# Reading a nanobody interface on ribosomal protein bL21

The target is bL21, a protein of the large ribosomal subunit in bacteria. The binder is a nanobody, a single antibody domain that reaches its target mainly through three loops, CDR1, CDR2 and CDR3. Residues are numbered sequentially along each chain shown.

Target sequence: MYAILNIGGKSYKISKDSEILVDLREAKEGEKLSFNTVTLFRDEKEIIVGTPYVDKIKVDAKVVDPLVKGEKQTVFKYKSKTNYRVKTGHRQKFTLIKITDIKAAKATAAAE

Starting nanobody: EVQLVESGGGQVETGGSLRLSCQASGSIFSVFVYAWFRQRPGKEREFVATIDTDDDDTTYGSSVKGRFTISRDNAKSTVYLQMNSLKPEDTAVYYCYAESQYGQSWGQGTQVTVSS

Folding the sequences together gives this model.
Amino acid sequence: MYAILNIGGKSYKISKDSEILVDLREAKEGEKLSFNTVTLFRDEKEIIVGTPYVDKIKVDAKVVDPLVKGEKQTVFKYKSKTNYRVKTGHRQKFTLIKITDIKAAKATAAAE
Amino acid sequence: EVQLVESGGGQVETGGSLRLSCQASGSIFSVFVYAWFRQRPGKEREFVATIDTDDDDTTYGSSVKGRFTISRDNAKSTVYLQMNSLKPEDTAVYYCYAESQYGQSWGQGTQVTVSS
């Protein structure tokens, strides 16, 4: 059983207990979140595709770590007089959330 | 973004076979699932088959299970629908569908006509 959840214009494949890195958002550790922007739901017997959303599915999550830095990228700068490199690092920033529940109402699988 | 182009539709007699193709392009590495849907005359668009991109797990609509097979060729970025034992009730426009990180994508549709 999984769903496709849209957060901030990006979609994520999620199941109960999934931890996902979403784009950085204002949040506190332990904060509870709720989403209804599910675009697809699948279990072992059915698939439901939203148009664009599957209206009767709600996803609950909690914030695990409000700020996670991605992999550090090293950017080198050369100083002209000494052939000297200056390392600079930057990281994309994320919020780590855990999916705590996916609550589904039964629906006929159909696409418009 | 993902673009989908169907081909392989046409006319076939009852009991015959047809294979539809869907060529995917664009941000295809972000696709979670491909599917086929169809719209029969006077009916709503309905689910036919899915294939997940991470493990190739498949699901079929009850009216086509055992007769239709969805598959993909990753090297060619192509999704197939093998349709066997065709019936007049299978007459429809067949649509390729993809869901990716960037949203939902539909193909233009290909007509399949099954004659008696």

Both the structures and the verdicts on binding here are computed from predicted models, not measured.

In the starting model, the nanobody lies mostly against target strands. Its CDR1 Phe32 rests on target Ile4, Ser11, Tyr12 and Lys13. In CDR2, the acids Asp52 and Asp57 form salt bridges with target Arg42, and Asp54 forms one with target Lys13. In CDR3, Glu99 sits against target Ile4, Thr39 and Leu40, Gln101 pairs backbone to backbone with target Ser11, and Tyr97 covers target Val49. Framework Phe37 and Phe47 add contact with target Val49 and Ile47. This design is the first reference; a mutant takes its place only when predicted to bind better.

## 1. F32W

Phe32 in CDR1 lays its ring over target Ile4, Ser11, Tyr12 and Lys13. Is F32W, a larger aromatic replacement, expected to increase the affinity of the binder for the target?

No; a decrease is expected, and the reference stays. The model does not settle on a placement for Trp32, so its contacts are unknown. One possible reason is that the bulkier side chain fits poorly where Phe sat.

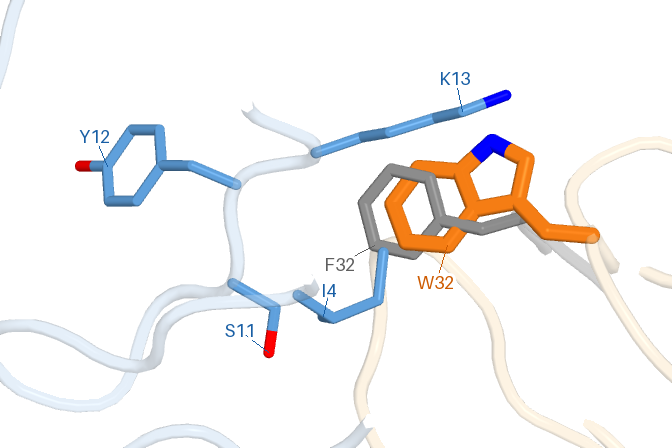
Close-up of F32W, with the old side chain gray, the new one orange, and target Ile4, Ser11, Tyr12 and Lys13 blue. Dashes in these pictures mark polar contacts in a single prediction; a bond that most other predictions lack is treated as absent in the text.

## 2. D54W and E99Y

This mutant carries two aromatic replacements. Asp54 in CDR2 forms a salt bridge with target Lys13; Glu99 in CDR3 touches target Ile4, Thr39 and Leu40 and hydrogen-bonds to Thr39. Should the D54W, E99Y mutant be considered a downgrade from the reference?

Yes, a predicted downgrade, so the reference is unchanged. Neither new side chain has a reliable modelled position. Losing the negative charge opposite Lys13 may contribute, but the pair cannot be separated.

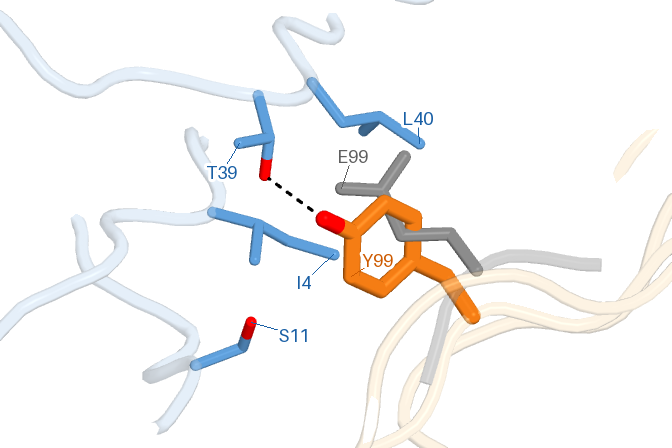
Close-up of E99Y, with target Ile4, Ser11, Thr39 and Leu40 drawn.

## 3. F32E and E99T

Here Phe32, resting on target Ile4, Ser11, Tyr12 and Lys13, becomes Glu, while Glu99, beside target Ile4, Thr39 and Leu40, becomes Thr. With respect to the target, is the F32E, E99T mutant predicted to bind more tightly than the reference?

No; predicted binding is weaker, and the reference stands. The new contacts are again unresolved. F32E puts a charge where an aromatic ring met partly nonpolar surface, a plausible cost, though E99T may share the blame.

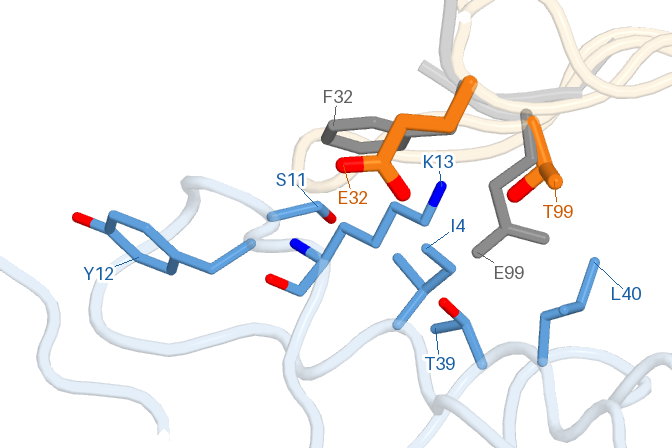
Close-up of F32E and E99T laid onto the earlier design's pose, with target Ile4, Ser11, Tyr12, Lys13, Thr39 and Leu40 drawn.

## 4. T50V and Q101Y

Thr50 in CDR2 touches target Ile47. Gln101 in CDR3 meets target Ser11 through a backbone hydrogen bond. Are T50V and Q101Y together expected to increase the affinity of the binder for the target?

Yes, an increase is expected, and this mutant becomes the reference. Val50 still touches Ile47, and Tyr101 keeps the backbone pairing while adding contact with target Lys10 and Tyr12. The extra side-chain contact may help, but this mutant cannot say which replacement matters.

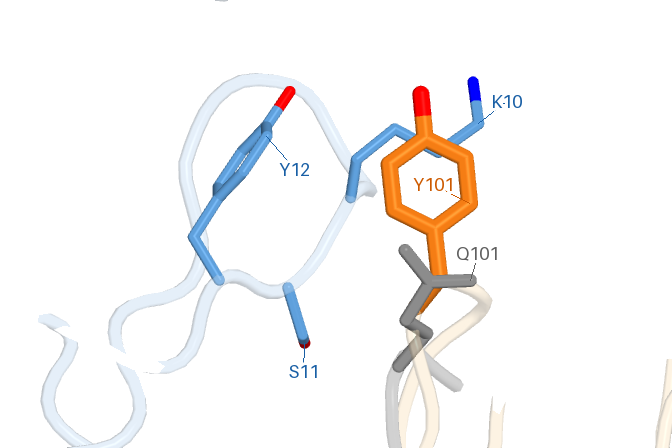
Close-up of Q101Y, with target Lys10, Ser11 and Tyr12 drawn.

## 5. Y101Q and Q104K

Y101Q restores the starting residue at 101, removing a ring that lies on target Lys10 and Tyr12. Q104K alters a CDR3 side chain that touches target Thr39 and Pro52 and hydrogen-bonds to the backbone of Gly50 and Pro52. Would we call this mutant a downgrade from the reference?

Yes, a large predicted downgrade; the reference is kept. Neither new residue is placed with confidence. Lys104 introduces a positive charge where a neutral side chain sat, which may be harmful, but the two effects remain entangled.

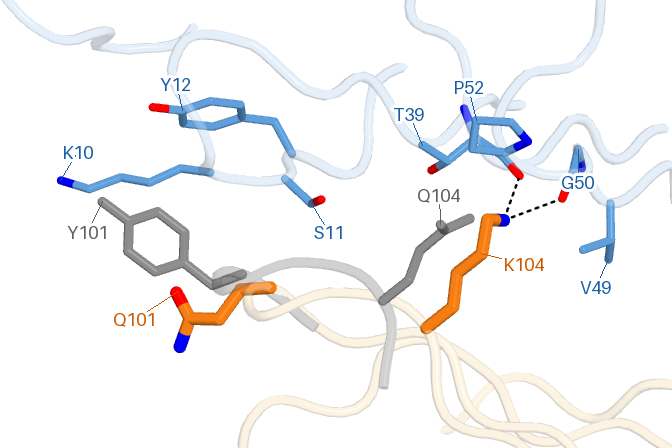
Close-up of Y101Q and Q104K, with target Lys10, Ser11, Tyr12, Thr39, Val49, Gly50 and Pro52 drawn.

## 6. Y102I

Tyr102, next along CDR3, lies against target Lys10. Does the Y102I mutant, with an aliphatic replacement, bind the target more tightly than the reference in the prediction?

No; binding is predicted to be weaker, and the reference does not move. Ile102 has no dependable modelled position. It lacks the aromatic ring that met Lys10, but whether that explains the loss is uncertain.

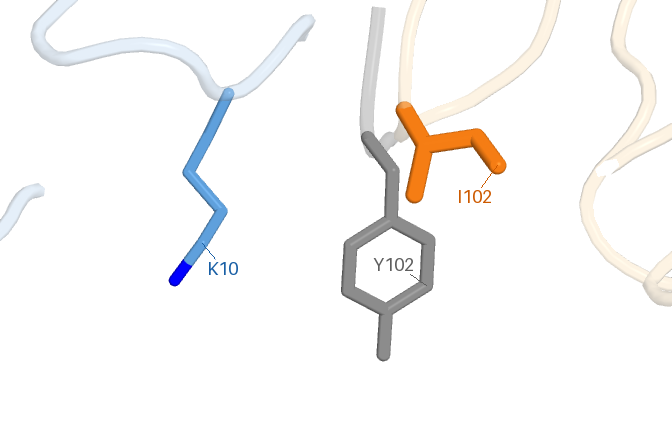
Close-up of Y102I, with target Lys10 drawn.

## 7. Y101T

Tyr101 touches target Lys10 and Tyr12 with its side chain and pairs with Ser11 through its backbone. Is Y101T, a much smaller replacement, expected to increase the affinity of the binder for the target?

No; no change is expected, and the reference remains. Thr101 loses both side-chain contacts but keeps the backbone hydrogen bond to Ser11. That surviving bond may be why the smaller residue is tolerated.

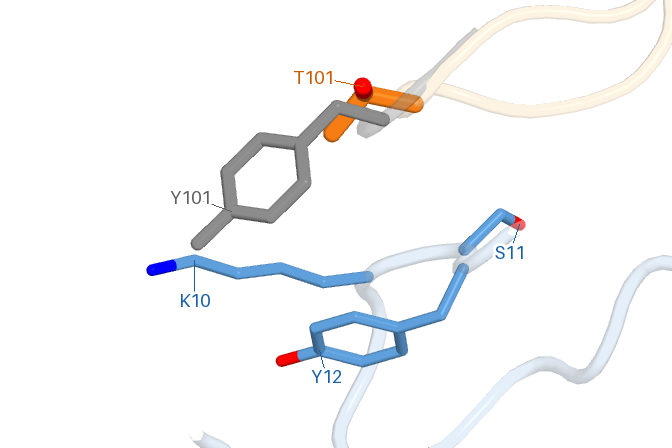
Close-up of Y101T, with target Lys10, Ser11 and Tyr12 drawn.

## 8. Y97H and G103K

Tyr97 in CDR3 covers target Val49, while Gly103 only grazes target Ser11. Should the mutant with Y97H and G103K be considered a downgrade from the reference?

Yes, a large predicted downgrade, so it is not carried forward. The model leaves both new side chains uncertain. His97 is smaller and more polar than the Tyr beside Val49, and Lys103 adds bulk and charge where there was no side chain; either could hurt.

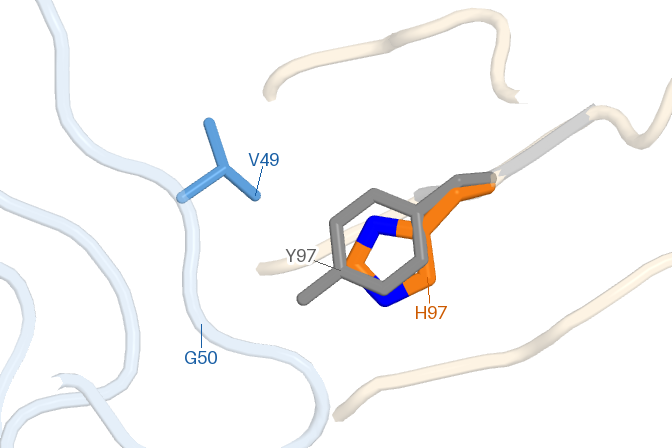
Close-up of Y97H laid onto the earlier design's pose, with target Val49 and Gly50 drawn.

## 9. F29S

Phe29 in CDR1 has no lasting contact with the target. Does the F29S mutant, which swaps a large nonpolar side chain for a small polar one, bind more tightly than the reference in the prediction?

Yes, it is predicted to bind more tightly, and it becomes the reference. Ser29 makes no lasting target contact either, and Gln104 even loses its contacts with target Pro52. The interface contacts do not explain the gain.

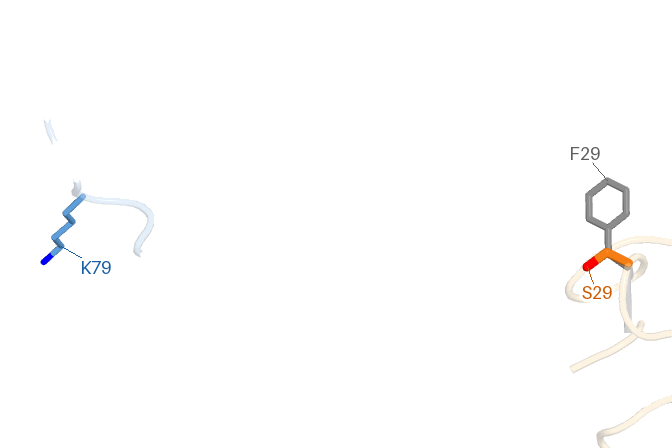
Close-up of F29S, with target Lys79 drawn.

## 10. V50T and E99D

Val50 touches target Ile47. Glu99 touches target Ile4 and Thr39 and hydrogen-bonds to Thr39. Are V50T and E99D together expected to increase the affinity of the binder for the target?

No; a decrease is expected, and the reference holds. Thr50 still reaches Ile47, and Asp99 keeps Ile4 and the hydrogen bond but no longer rests against Thr39. The shorter acid may fill this spot less well, though V50T could also contribute.

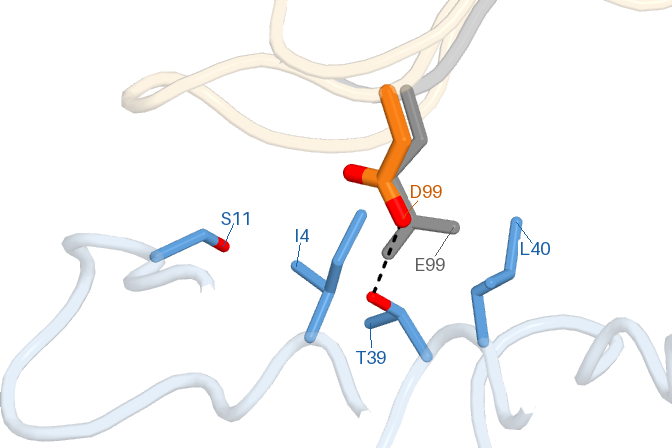
Close-up of E99D, with target Ile4, Ser11, Thr39 and Leu40 drawn.

## 11. E99I

Glu99 is changed alone this time, from the same starting contacts: target Ile4 and Thr39, plus the hydrogen bond to Thr39. Should the E99I mutant be considered a downgrade from the reference?

No, an upgrade, and a large one by prediction; it becomes the reference. Ile99 gives up the hydrogen bond but touches Ile4, Thr39 and Leu40. A nonpolar side chain probably suits Ile4 and Leu40 better than a charged one.

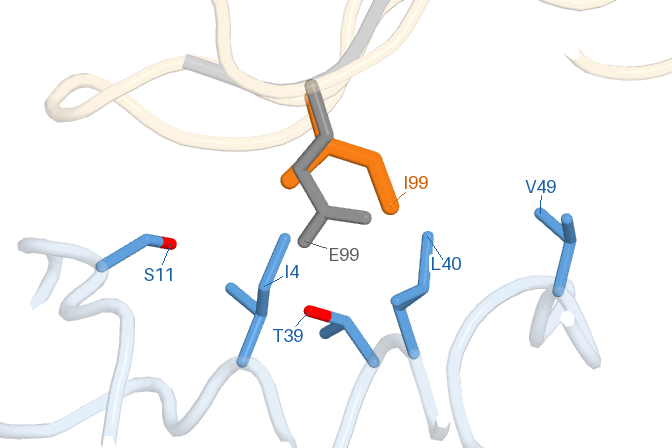
Close-up of E99I, with target Ile4, Ser11, Thr39, Leu40 and Val49 drawn.

## 12. D52G

Asp52 in CDR2 hydrogen-bonds to target Tyr2 and forms a salt bridge with target Arg42. Does the D52G mutant, which removes the side chain, bind the target more tightly than the reference in the prediction?

No; predicted binding is weaker, and the reference stays. Gly52 keeps no steady contact, and the neighboring Asp55 also loses its salt bridge with Arg42. Losing negative charge near Arg42 is a likely reason.

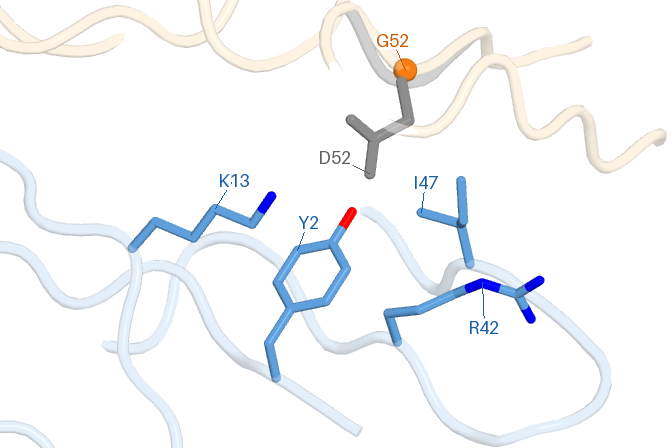
Close-up of D52G, with target Tyr2, Lys13, Arg42 and Ile47 drawn.

## 13. D57Y and I99T

Asp57 in CDR2 forms a salt bridge with target Arg42, and Ile99 touches target Ile4, Thr39 and Leu40. Are D57Y and I99T together expected to increase the affinity of the binder for the target?

No; no change is expected, and the reference is retained. Tyr57 touches Arg42 and Ile47 and hydrogen-bonds to the backbone of target Lys45, while Thr99 keeps only Ile4. A gain at one position may offset a loss at the other, but the pair cannot show this.

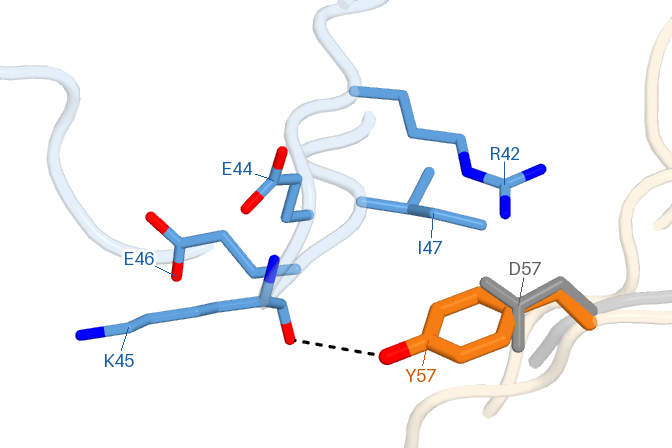
Close-up of D57Y, with target Arg42, Glu44, Lys45, Glu46 and Ile47 drawn.

## 14. D52W

Asp52 again starts with its hydrogen bond to target Tyr2 and salt bridge to target Arg42. Would the D52W mutant, with a large aromatic replacement, be a downgrade from the reference?

Yes, a large predicted downgrade; the reference survives. Trp52 touches target Tyr2, Ile4, Lys13 and Leu40, yet the salt bridge is gone. More contact apparently does not make up for the missing charge.

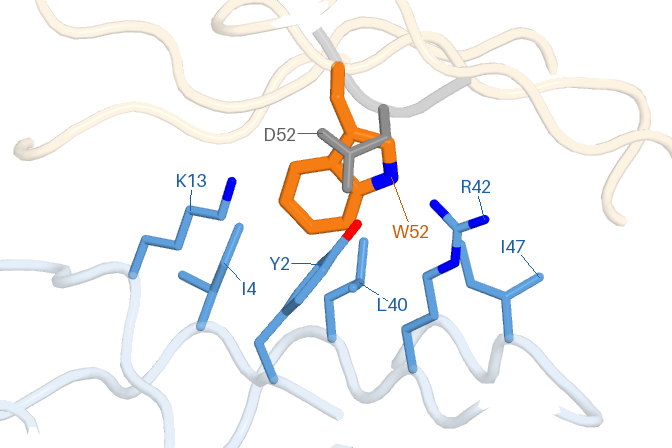
Close-up of D52W, with target Tyr2, Ile4, Lys13, Leu40, Arg42 and Ile47 drawn.

## 15. D52N

Asn is close to Asp in size but carries no charge. With Asp52 bonded to target Tyr2 and Arg42, does the D52N mutant bind more tightly than the reference in the prediction?

No; binding is predicted to be weaker, and the reference is unchanged. Asn52 keeps the hydrogen bond to Tyr2 but loses the salt bridge with Arg42. With size nearly constant, the lost charge is the likeliest reason.

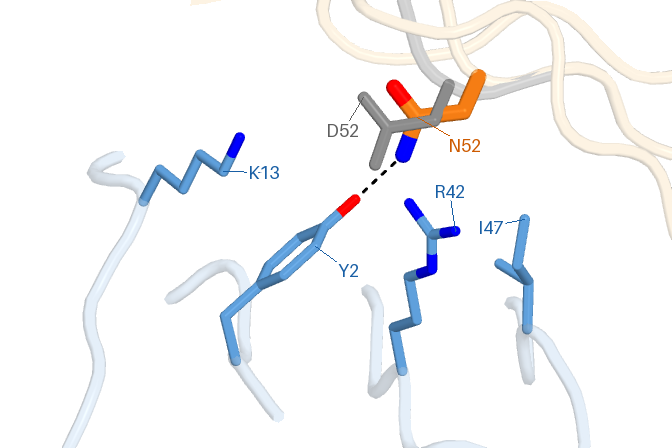
Close-up of D52N, with target Tyr2, Lys13, Arg42 and Ile47 drawn.

## 16. Y102A

Tyr102 still lies against target Lys10. Is Y102A, which trims the side chain to a methyl group, expected to increase the affinity of the binder for the target?

No; no change is expected, and the reference stays. Ala102 merely grazes target Gly9, and the salt bridge between Asp54 and target Lys13 also disappears. The Tyr102 contact with Lys10 therefore seems to add little here.

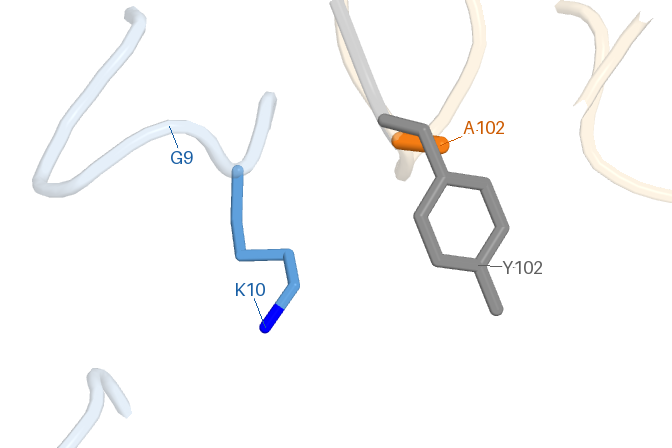
Close-up of Y102A, with target Gly9 and Lys10 drawn.

## 17. Y101V

Tyr101 touches target Lys10 and Tyr12 and pairs by backbone with Ser11. Should the Y101V mutant, with a smaller nonpolar replacement, be considered a downgrade from the reference?

No, essentially a lateral move in the prediction, and the reference is kept. Val101 drops the side-chain contacts but retains the backbone bond to Ser11. As with Thr, that bond may be what counts at this position.

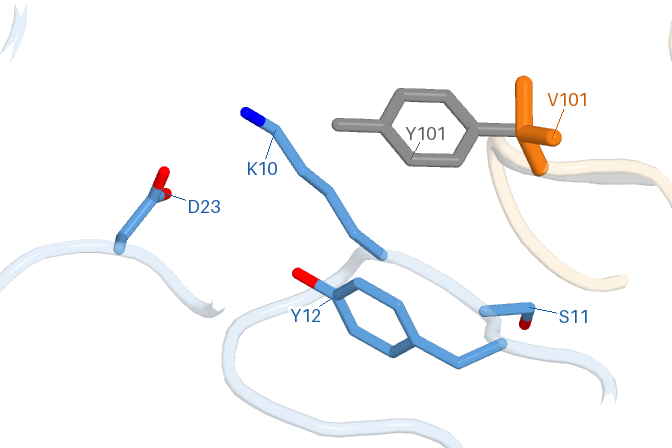
Close-up of Y101V, with target Lys10, Ser11, Tyr12 and Asp23 drawn.

## 18. F32Y

Phe32 now touches target Ile4, Ser11 and Lys13. Does the F32Y mutant, which adds a hydroxyl to the ring, bind more tightly than the reference in the prediction?

No, predicted binding is essentially unchanged, so the reference stands. Tyr32 keeps all three contacts and its side chain gains a hydrogen bond to the backbone of Ser11. That bond brings no visible benefit, perhaps because the ring already supplies most of what this position offers.

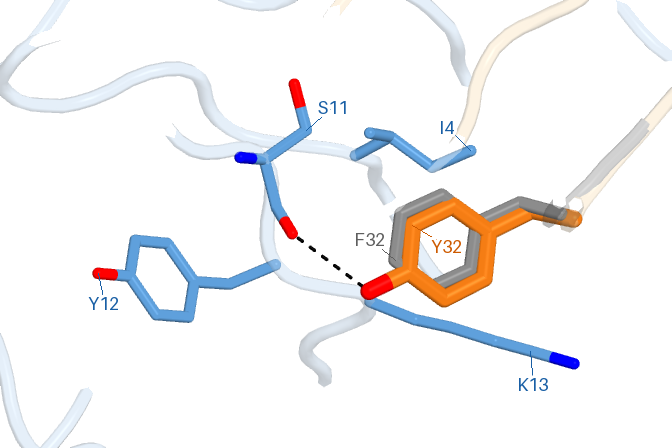
Close-up of F32Y, with target Ile4, Ser11, Tyr12 and Lys13 drawn.

## The best design and what this target wants

The overall best is the E99I mutant, which also carries T50V, Q101Y and F29S. It is predicted to bind far better than the starting design.

Final nanobody: EVQLVESGGGQVETGGSLRLSCQASGSISSVFVYAWFRQRPGKEREFVAVIDTDDDDTTYGSSVKGRFTISRDNAKSTVYLQMNSLKPEDTAVYYCYAISYYGQSWGQGTQVTVSS

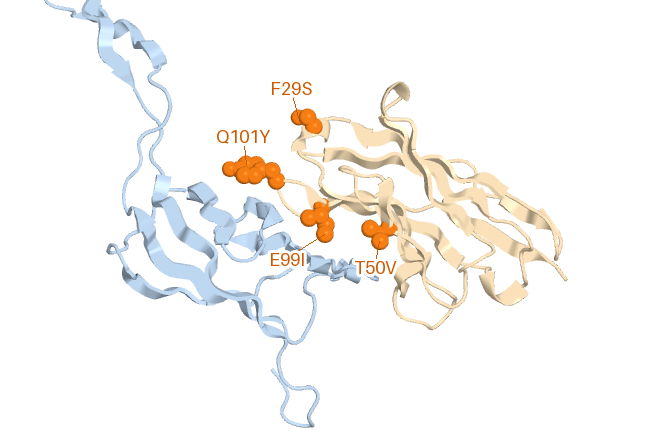
The whole final complex, with the target pale blue, the binder pale orange, and the side chains that differ from the start shown as orange spheres.

The predictions favor a nonpolar side chain at binder position 99, facing target Ile4, Thr39 and Leu40. Ile is the clearest success; Asp fares worse alongside V50T, and Thr is unresolved because it was only tried in pairs.

At position 52 they favor a negative charge facing target Arg42. Gly, Asn and Trp all lose, even though Asn keeps the bond to Tyr2 and Trp gains contacts. The other CDR2 acids also face basic target residues, but the evidence that each is needed is weaker: D57Y appears only in a neutral pair, D54W only in a losing one.

Position 32 suits a ring of Phe or Tyr size over target Ile4, Ser11 and Lys13; Trp is disfavored, and Glu is suspect. Position 101 tolerates Tyr, Thr or Val while its backbone bond to target Ser11 remains. Position 102 accepts Ala but not Ile, a difference the contacts do not explain.

Keeping Tyr97 near target Val49, Gly103, and Gln104 near target Gly50 is the cautious choice, since the paired replacements there fare far worse. Finally, F29S is a reminder that a residue without steady target contact can still shift the prediction.